Designing a minibinder against a TonB family protein

At the site that concerns us, a proline sits in a strand of the target with the binder's phenylalanines gathered around it. The target is a TonB family protein from Bacteroidota, possibly just one domain of it, and the binder has 66 residues. Every structure and every verdict on binding here comes from computation, not experiment.

The target sequence: MYLKKILMGLILGLGISLIANQAKAQETVQKQVEEMPVPPGGMEGFTKYMIENLKYPAAAKEANIQGMVMVTFVVRADGSVDTIEVLRGIGGGCDEEAVRVVAESGKWTPGKNGGKAVATQMTLPIQFKI

The starting binder: SILERIYQYAQLGFNFVNPNFLDEGDREEAREFLDEAIEELLESDEPEAHIFAEFLEDFKEWLAQQ

Predicted complex (target, then binder):
Amino acid sequence: MYLKKILMGLILGLGISLIANQAKAQETVQKQVEEMPVPPGGMEGFTKYMIENLKYPAAAKEANIQGMVMVTFVVRADGSVDTIEVLRGIGGGCDEEAVRVVAESGKWTPGKNGGKAVATQMTLPIQFKI
Amino acid sequence: SILERIYQYAQLGFNFVNPNFLDEGDREEAREFLDEAIEELLESDEPEAHIFAEFLEDFKEWLAQQ
Repeated sequence: MYLKKILMGLILGLGISLIANQAKAQETVQKQVEEMPVPPGGMEGFTKYMIENLKYPAAAKEANIQGMVMVTFVVRADGSVDTIEVLRGIGGGCDEEAVRVVAESGKWTPGKNGGKAVATQMTLPIQFKI
Repeated sequence: SILERIYQYAQLGFNFVNPNFLDEGDREEAREFLDEAIEELLESDEPEAHIFAEFLEDFKEWLAQQ
């Protein structure tokens, strides 16, 4: 009795993994979607995450480097974040910190078209202000 | 929430204000959008909405300097 239930669970798990792999292979990155990706904990949680986790590099603070770092990234159909690029930086270690906080932000709710999860390109300004 | 709705709308605006792809018309549209978003966020009772409105004010000023 138990062995059949365990085996069925393993078969379902393998099938889910194959479907997920096929979805990734077919992803086209969208710039406009009907439903935009949502960060972990929603926008309220993301605001708190940025306040608590963005670290002003000591070198940048000493050099009085301030401004916006423009970051792009992809939120995949599975909610993972990749392809993180700095479109416009300010230097002083801020660009690397902006990449780090995006990379470490966690798993996002994917964007959707027609109710279907799709890979979505995001642009996010990260502010460094003394 | 109002913050979640404005976030979704603002993300479209952030894509248009990418400084490597903007022209003058896109910048004007972005500023008009930011004004509307800021006004709506400030009508909210949520503290996070007001924090985001301040961020959008600073982004609007940054955009004007580009």

That proline is the target's Pro125. The binder's first helix runs along target residues Met36, Met43 and Thr123, while its third covers Met68, Met70 and Gln127. Mutations are always in the binder, and each variant is made from the best design so far, the incumbent, and compared with it.

1. We begin with Y7L/Q11V/W62M. Tyr7 and Gln11 hydrogen-bond to the target backbone at Pro37 and Thr123, and Trp62 lies against the target's Met68, Met70 and Arg88. Predicted binding is worse than the incumbent's. No reliable pose emerges, but leucine and valine cannot make those side-chain hydrogen bonds, and methionine lacks a broad ring, so any of these losses could matter.

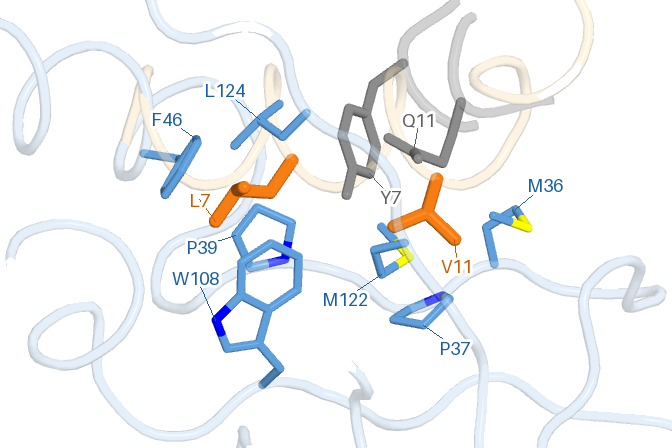
Y7L and Q11V laid onto the earlier pose near target Pro37 and Met122, with old side chains gray, new ones orange and target residues blue. Here and below, any dashes link polar atoms that lie close in one sampled model; the description keeps to bonds found in a majority of the models.

2. Next comes Q8M/F14W/I51L. Gln8 rests on the target's Met36, Phe14 on Thr123 and Pro125, and Ile51 just grazes Thr47. This binder is predicted to underperform the incumbent. Its placement is uncertain; perhaps tryptophan is too bulky to lie along the strand.

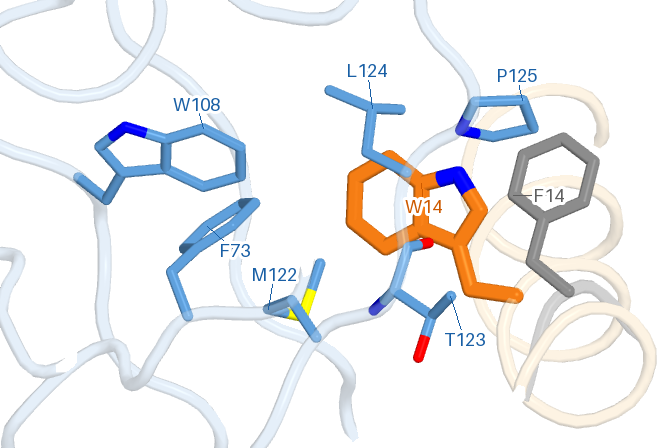
F14W laid onto the earlier pose, by target Thr123, Leu124 and Pro125.

3. Now take E48R/Q66L. Glu48 touches the target's like-charged Glu44, and Gln66 hydrogen-bonds to its Arg88. The variant shows reduced predicted binding, with no dependable pose. Reversing the charge looks helpful on paper, but the target's Lys48 is also nearby, and leucine gives up the bond to Arg88.

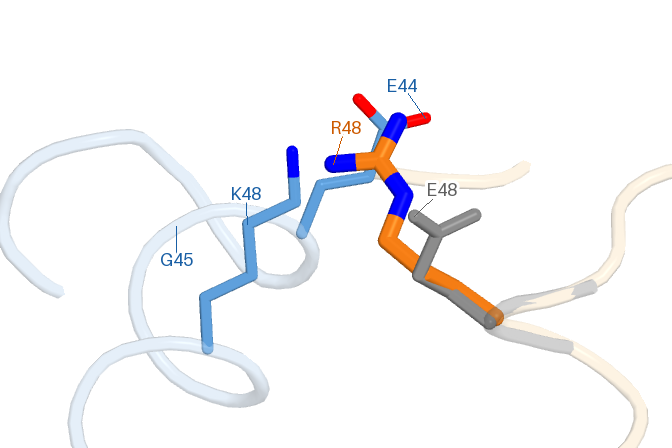
E48R laid onto the earlier pose, by target Glu44 and Lys48.

4. The binder is altered by E46D/E48D/W62F. Both glutamates sit near the target's Glu44, and Trp62 covers Met68, Met70 and Arg88. The modelled grip loosens, and the pose is unresolved. Aspartates keep the negative charge with less reach, while phenylalanine may cover the methionines less fully.

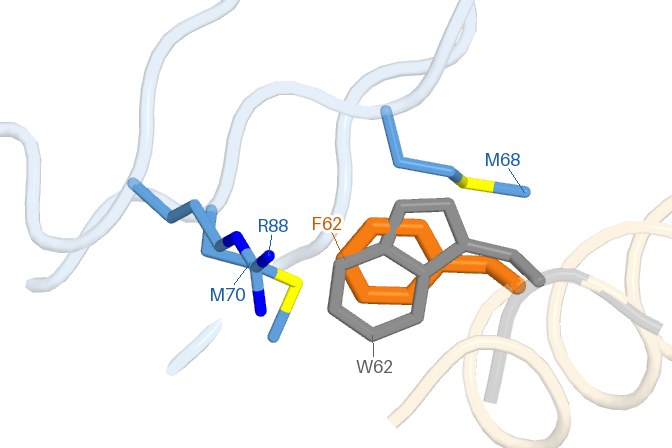
W62F laid onto the earlier pose, by target Met68, Met70 and Arg88.

5. Consider Y7W/F16L. Tyr7 bonds to the target's Pro37 backbone and leans on Pro39 and Met43; Phe16 only brushes Gln32. Predicted binding is far better, and this becomes the incumbent. Trp7 keeps those contacts and also reaches the target's Phe46 and Trp108, while Leu16 makes no lasting contact and Gln11 loses its bond to Thr123. The likely contributor is the indole, which fills more of a hydrophobic pocket while still donating a hydrogen bond, though it is not tested alone.

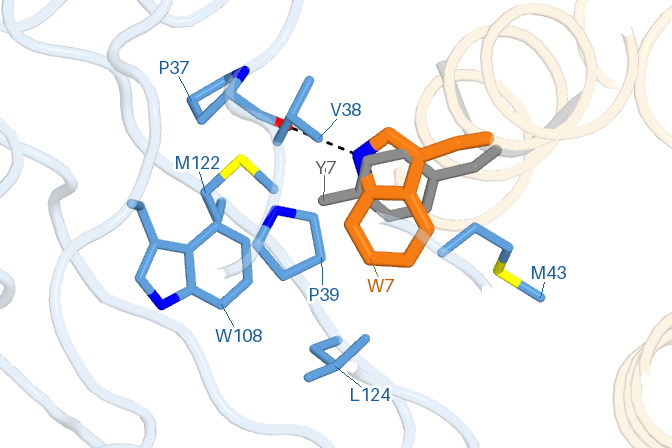
Y7W among target Pro37, Pro39, Met43 and Trp108.

6. We turn to F14E/N18R/F55V. Phe14 lies along target residues Thr123 to Pro125, Asn18 skims Leu87 and Thr123, and Phe55 covers Met68, Pro125 and Gln127. This binder falls far short of the incumbent in predicted binding and cannot be placed reliably. A charge and a small side chain replace rings beside Pro125, probably stripping away its nonpolar cover.

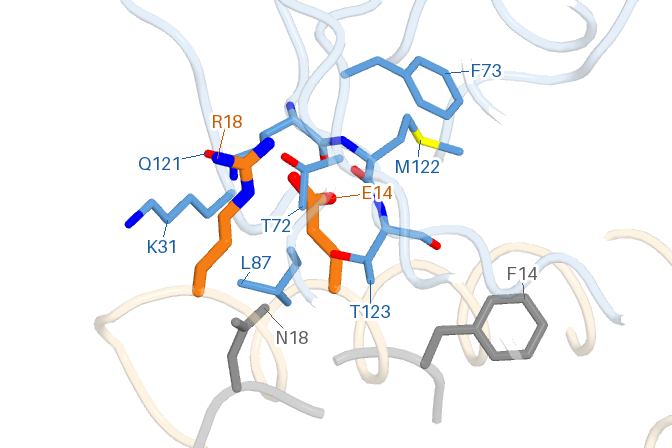
F14E and N18R laid onto the earlier pose, by target Leu87, Met122 and Thr123.

7. In F52L/F55R, the outgoing Phe52 touches the target's Met43, and Phe55 its Met68, Pro125 and Gln127. The variant shows greatly reduced predicted binding. There is no trustworthy pose to inspect, but burying arginine against methionine and proline would plausibly be costly.

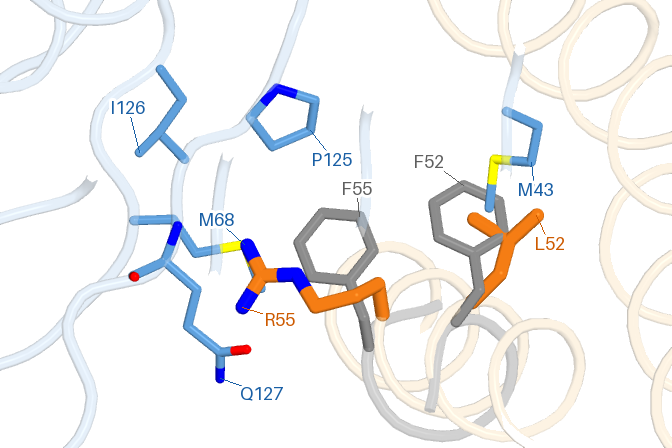
F55R and F52L laid onto the earlier pose, by target Met43, Met68 and Pro125.

8. The next mutations are L3A/Q11L/V17L. Leu3 meets the target's Met43, Gln11 sits between Met36 and Met122, and Val17 touches Met70. The computed hold on the target weakens. Leu11 keeps the same neighbours, but Ala3 scarcely reaches Met43 and Leu17 has no regular partner. Lost packing at those flanking positions may explain the decline.

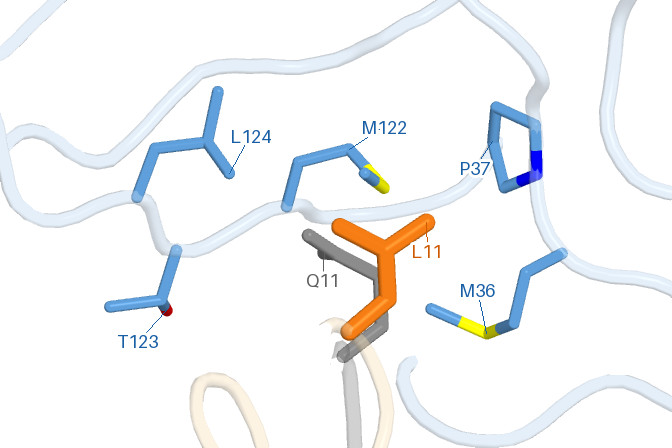
Q11L beside target Met36 and Met122.

9. Here is F14L/F52Q/F55H. Phe14 and Phe55 flank the target's Pro125, and Phe52 rests on Met43. Predicted binding is far worse than the incumbent's, and no clear pose forms. Each replacement is smaller or more polar, which suggests that this largely greasy surface prefers full phenyl rings.

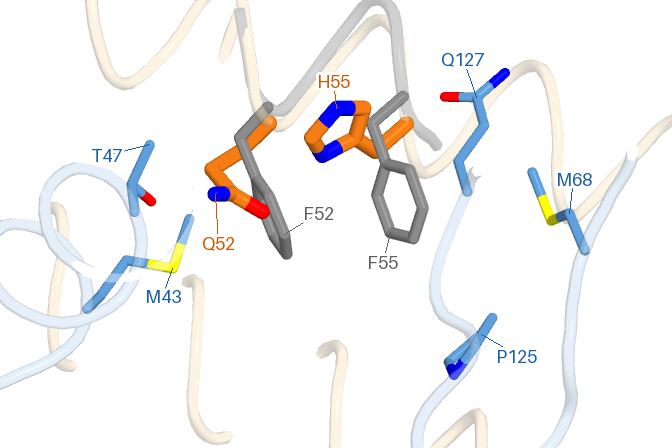
F55H and F52Q laid onto the earlier pose, by target Met43, Met68 and Pro125.

10. Now comes Q11M/F21M/L22F. Gln11 lies between the target's Met36 and Met122, Phe21 touches Lys31, and Leu22 grazes Gln32. This binder is predicted to outperform the incumbent and takes its place. Met11 and Met21 keep their predecessors' partners, Phe22 has no stable contact, and Gln8 now also meets the target's Glu35. A flexible, nonpolar methionine may nestle well between the target's own methionines, but these contacts cannot assign the credit.

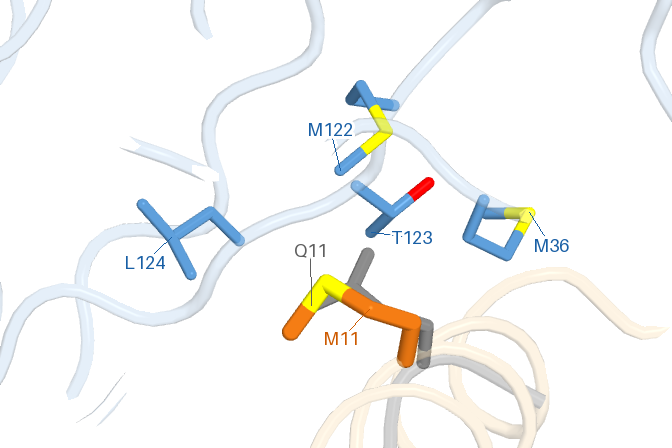
Q11M beside target Met36, Met122 and Leu124.

11. W7Y/M11Q/E46S restores two original residues and changes a loop. Trp7 fills the pocket by the target's Phe46 and Trp108, Met11 touches Met36 and Met122, and Glu46 is near Glu44. The variant shows sharply reduced predicted binding. Ser46 hydrogen-bonds to Glu44, but Tyr7 keeps only Pro39 and Met43, and Gln11 only Met122. Gln8 also loses Glu35, and Asn15 a bond to Thr123. The thinner packing along the first helix probably outweighs the relief of charge repulsion.

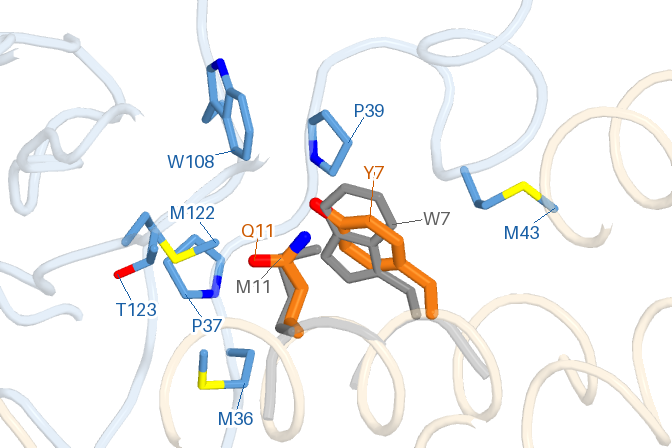
W7Y and M11Q near target Met36, Pro39, Trp108 and Met122.

12. The binder is changed by N15D/F52N/F59Y. Asn15 hydrogen-bonds to the target's Thr123, Phe52 touches Met43, and Phe59 lies on Met70 and Pro125. Its predicted grip loosens greatly. The pose shifts: Asp15 hardly meets Thr123, Asn52 leaves the target, and Tyr59 trades Met70 for Met68. Trp7 and Gln8 lose their bonds to the target backbone too, so added polarity seems to unsettle the whole interface.

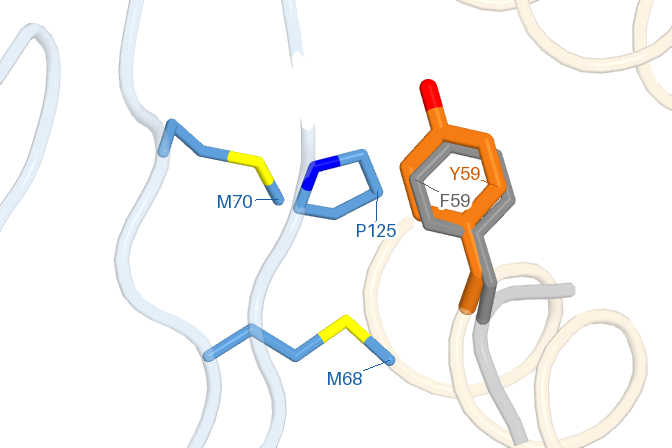
F59Y beside target Met68, Met70 and Pro125.

13. Next is Q8R/M21D/W62I. Gln8 touches the target's Glu35 and bonds to the Met36 backbone, Met21 meets Lys31, and Trp62 spans Met68, Met70 and Arg88. Predicted binding is much worse, with no convincing pose. The new charges might have paired with Glu35 and Lys31, but any such benefit is apparently outweighed, perhaps by losing the glutamine's bond or the tryptophan's breadth.

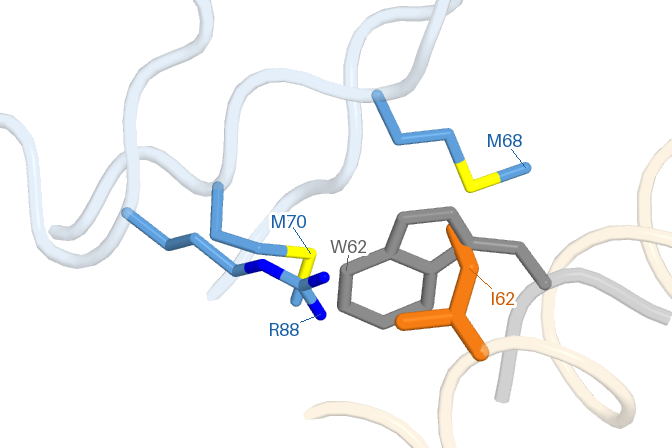
W62I near target Met68, Met70 and Arg88.

14. Take F59L/Q66E. Phe59 contacts the target's Met70 and Pro125, and Gln66 bonds to Arg88. This binder is predicted to underperform the incumbent by a wide margin. Leu59 keeps Pro125 but swaps Met70 for Met68, and Glu66 only skims Arg88, forming no salt bridge. Among other shifts, Phe14 loses the target's Leu124, and the binder's Ile51 loses the target's Thr47 and Ile51. A smaller residue at 59 may reseat the third helix.

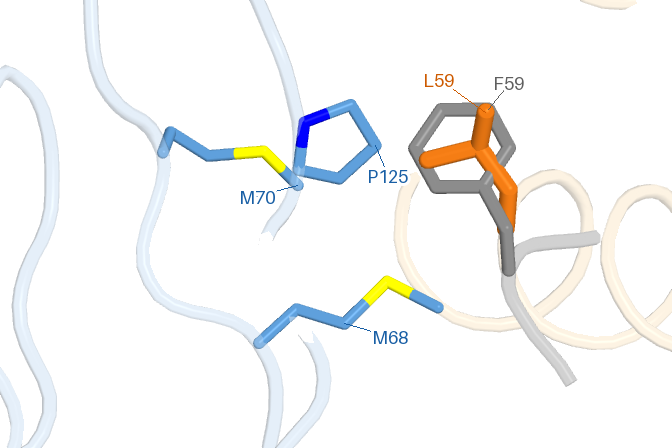
F59L beside target Met68, Met70 and Pro125.

15. With M11Q/F59L, we replace Met11, between the target's Met36 and Met122, and again Phe59, on Met70 and Pro125. The variant shows much weaker predicted binding and no settled pose. Each mutation has appeared in another heavy loss, which casts suspicion on both without separating them.

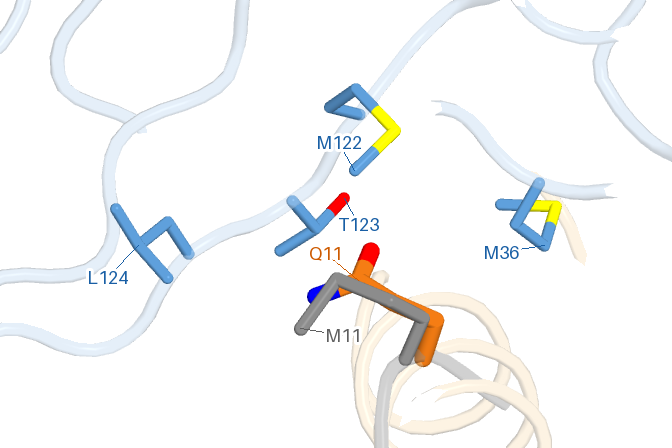
M11Q near target Met36, Met122 and Leu124.

16. The mutations are now N15K/F55Y/F59R. Asn15 bonds to the target's Thr123, while Phe55 and Phe59 share Pro125 and reach Met68 and Met70, respectively. The modelled grip is greatly loosened, and the placement is doubtful. A hydroxyl and a charge probably suit this nonpolar patch poorly, and lysine may be too long to replace the asparagine's bond.

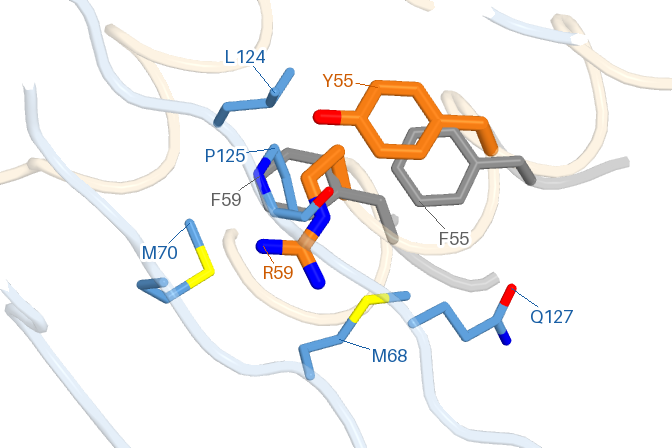
F55Y and F59R laid onto the earlier pose, by target Met68, Met70 and Pro125.

17. Consider W7Y/I51K/F55A. Trp7 reaches the target's Phe46 and Trp108, the binder's Ile51 meets the target's Thr47 and Ile51, and Phe55 covers Met68, Pro125 and Gln127. Predicted binding is far below the incumbent's, without a credible pose. Both helices give up hydrophobic surface at once, which likely leaves too little to anchor them.

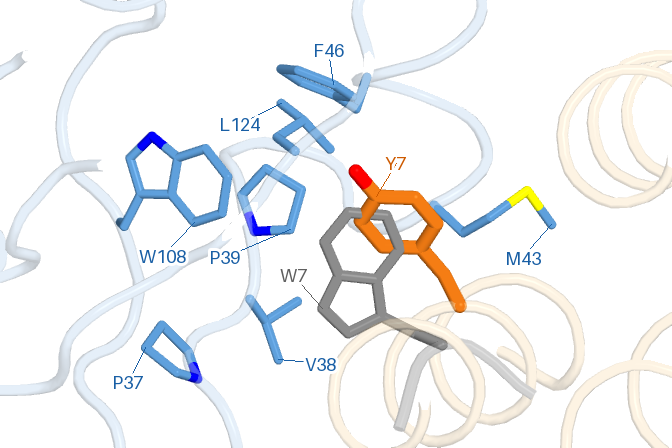
W7Y laid onto the earlier pose, by target Pro37, Phe46 and Trp108.

18. We move to Q8I/F55V/F59I. Gln8 bonds to the target's Met36 backbone, and both phenylalanines press on Pro125. This binder is predicted to trail the incumbent badly, and its pose is undetermined. All the replacements are hydrophobic, so greasiness alone seems insufficient: these branched side chains offer neither flat rings nor a hydrogen bond.

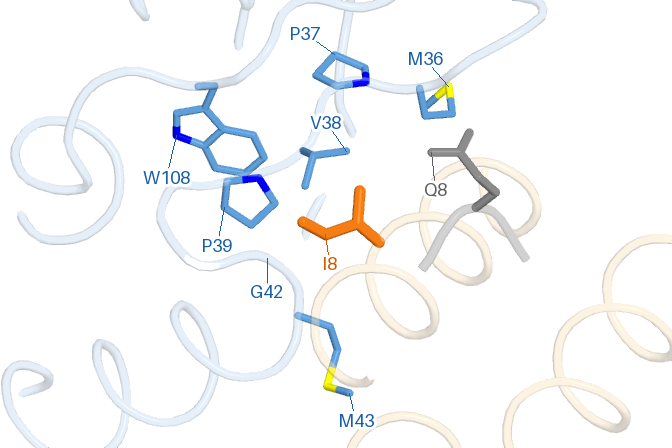
Q8I laid onto the earlier pose, by target Met36, Pro37 and Val38.

19. Now take L3I/I6T/L12K. Leu3 touches the target's Glu44, while Ile6 and Leu12 have no consistent target partner. The variant shows improved predicted binding and becomes the incumbent. Ile3 reaches both Met43 and Glu44, Thr6 stays out of contact, and Lys12 lies against Met36 and hydrogen-bonds to the Glu34 backbone. Met11 also gains the target's Leu124, and Asn15 gains packing and a backbone bond with Lys31. Lysine's long stem and charged tip plausibly help secure this target loop, though the mutations are not separated.

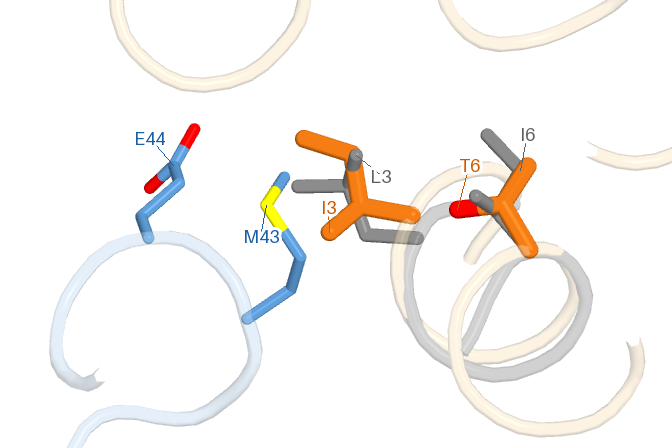
L3I and I6T, with target Met43 and Glu44.

The overall best design is variant 19, which carries L3I/I6T/Y7W/Q11M/L12K/F16L/F21M/L22F. It has a confidently modelled interface and is predicted to bind far better than the starting design.

Its sequence: SIIERTWQYAMKGFNLVNPNMFDEGDREEAREFLDEAIEELLESDEPEAHIFAEFLEDFKEWLAQQ

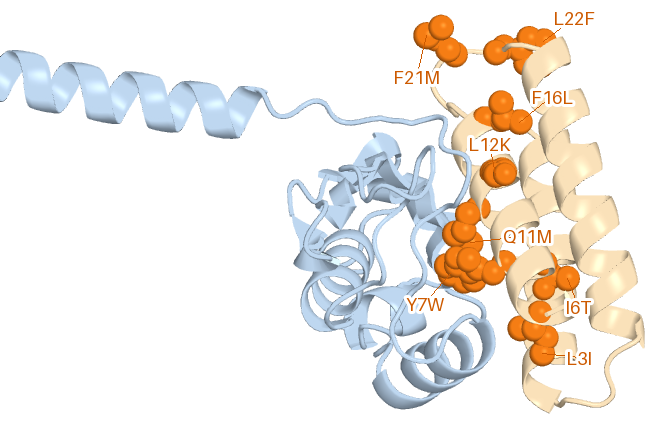
The final complex, with the target pale blue, the binder pale orange and the side chains that differ from the start as orange spheres.

So what does this target want? On the binder's first helix, the predictions favor tryptophan at 7, bonding to the target's Pro37 backbone and reaching Phe46 and Trp108, and methionine at 11, among Met36, Met122 and Leu124. Isoleucine at 3 covers Met43. Around them, Gln8, Lys12 and Asn15 supply hydrogen bonds to the target backbone.

The predictions also favor keeping the binder's aromatic residues: Phe14, Phe55 and Phe59 around the target's Pro125, Phe52 on Met43, and Trp62 over Met68 and Met70. At the rim of the final model, the binder's Glu48 and Asp58 form salt bridges with the target's Lys48 and Lys129, and Gln66 bonds to Arg88.

Avoid shrinking those rings, putting polar or charged groups on the methionine and proline surfaces, or assuming that a nearby opposite charge guarantees a gain. Since the mutations always come in groups, these preferences remain inferences, but they point to a binder with well-fitted aromatic and methionine packing, edged by hydrogen bonds.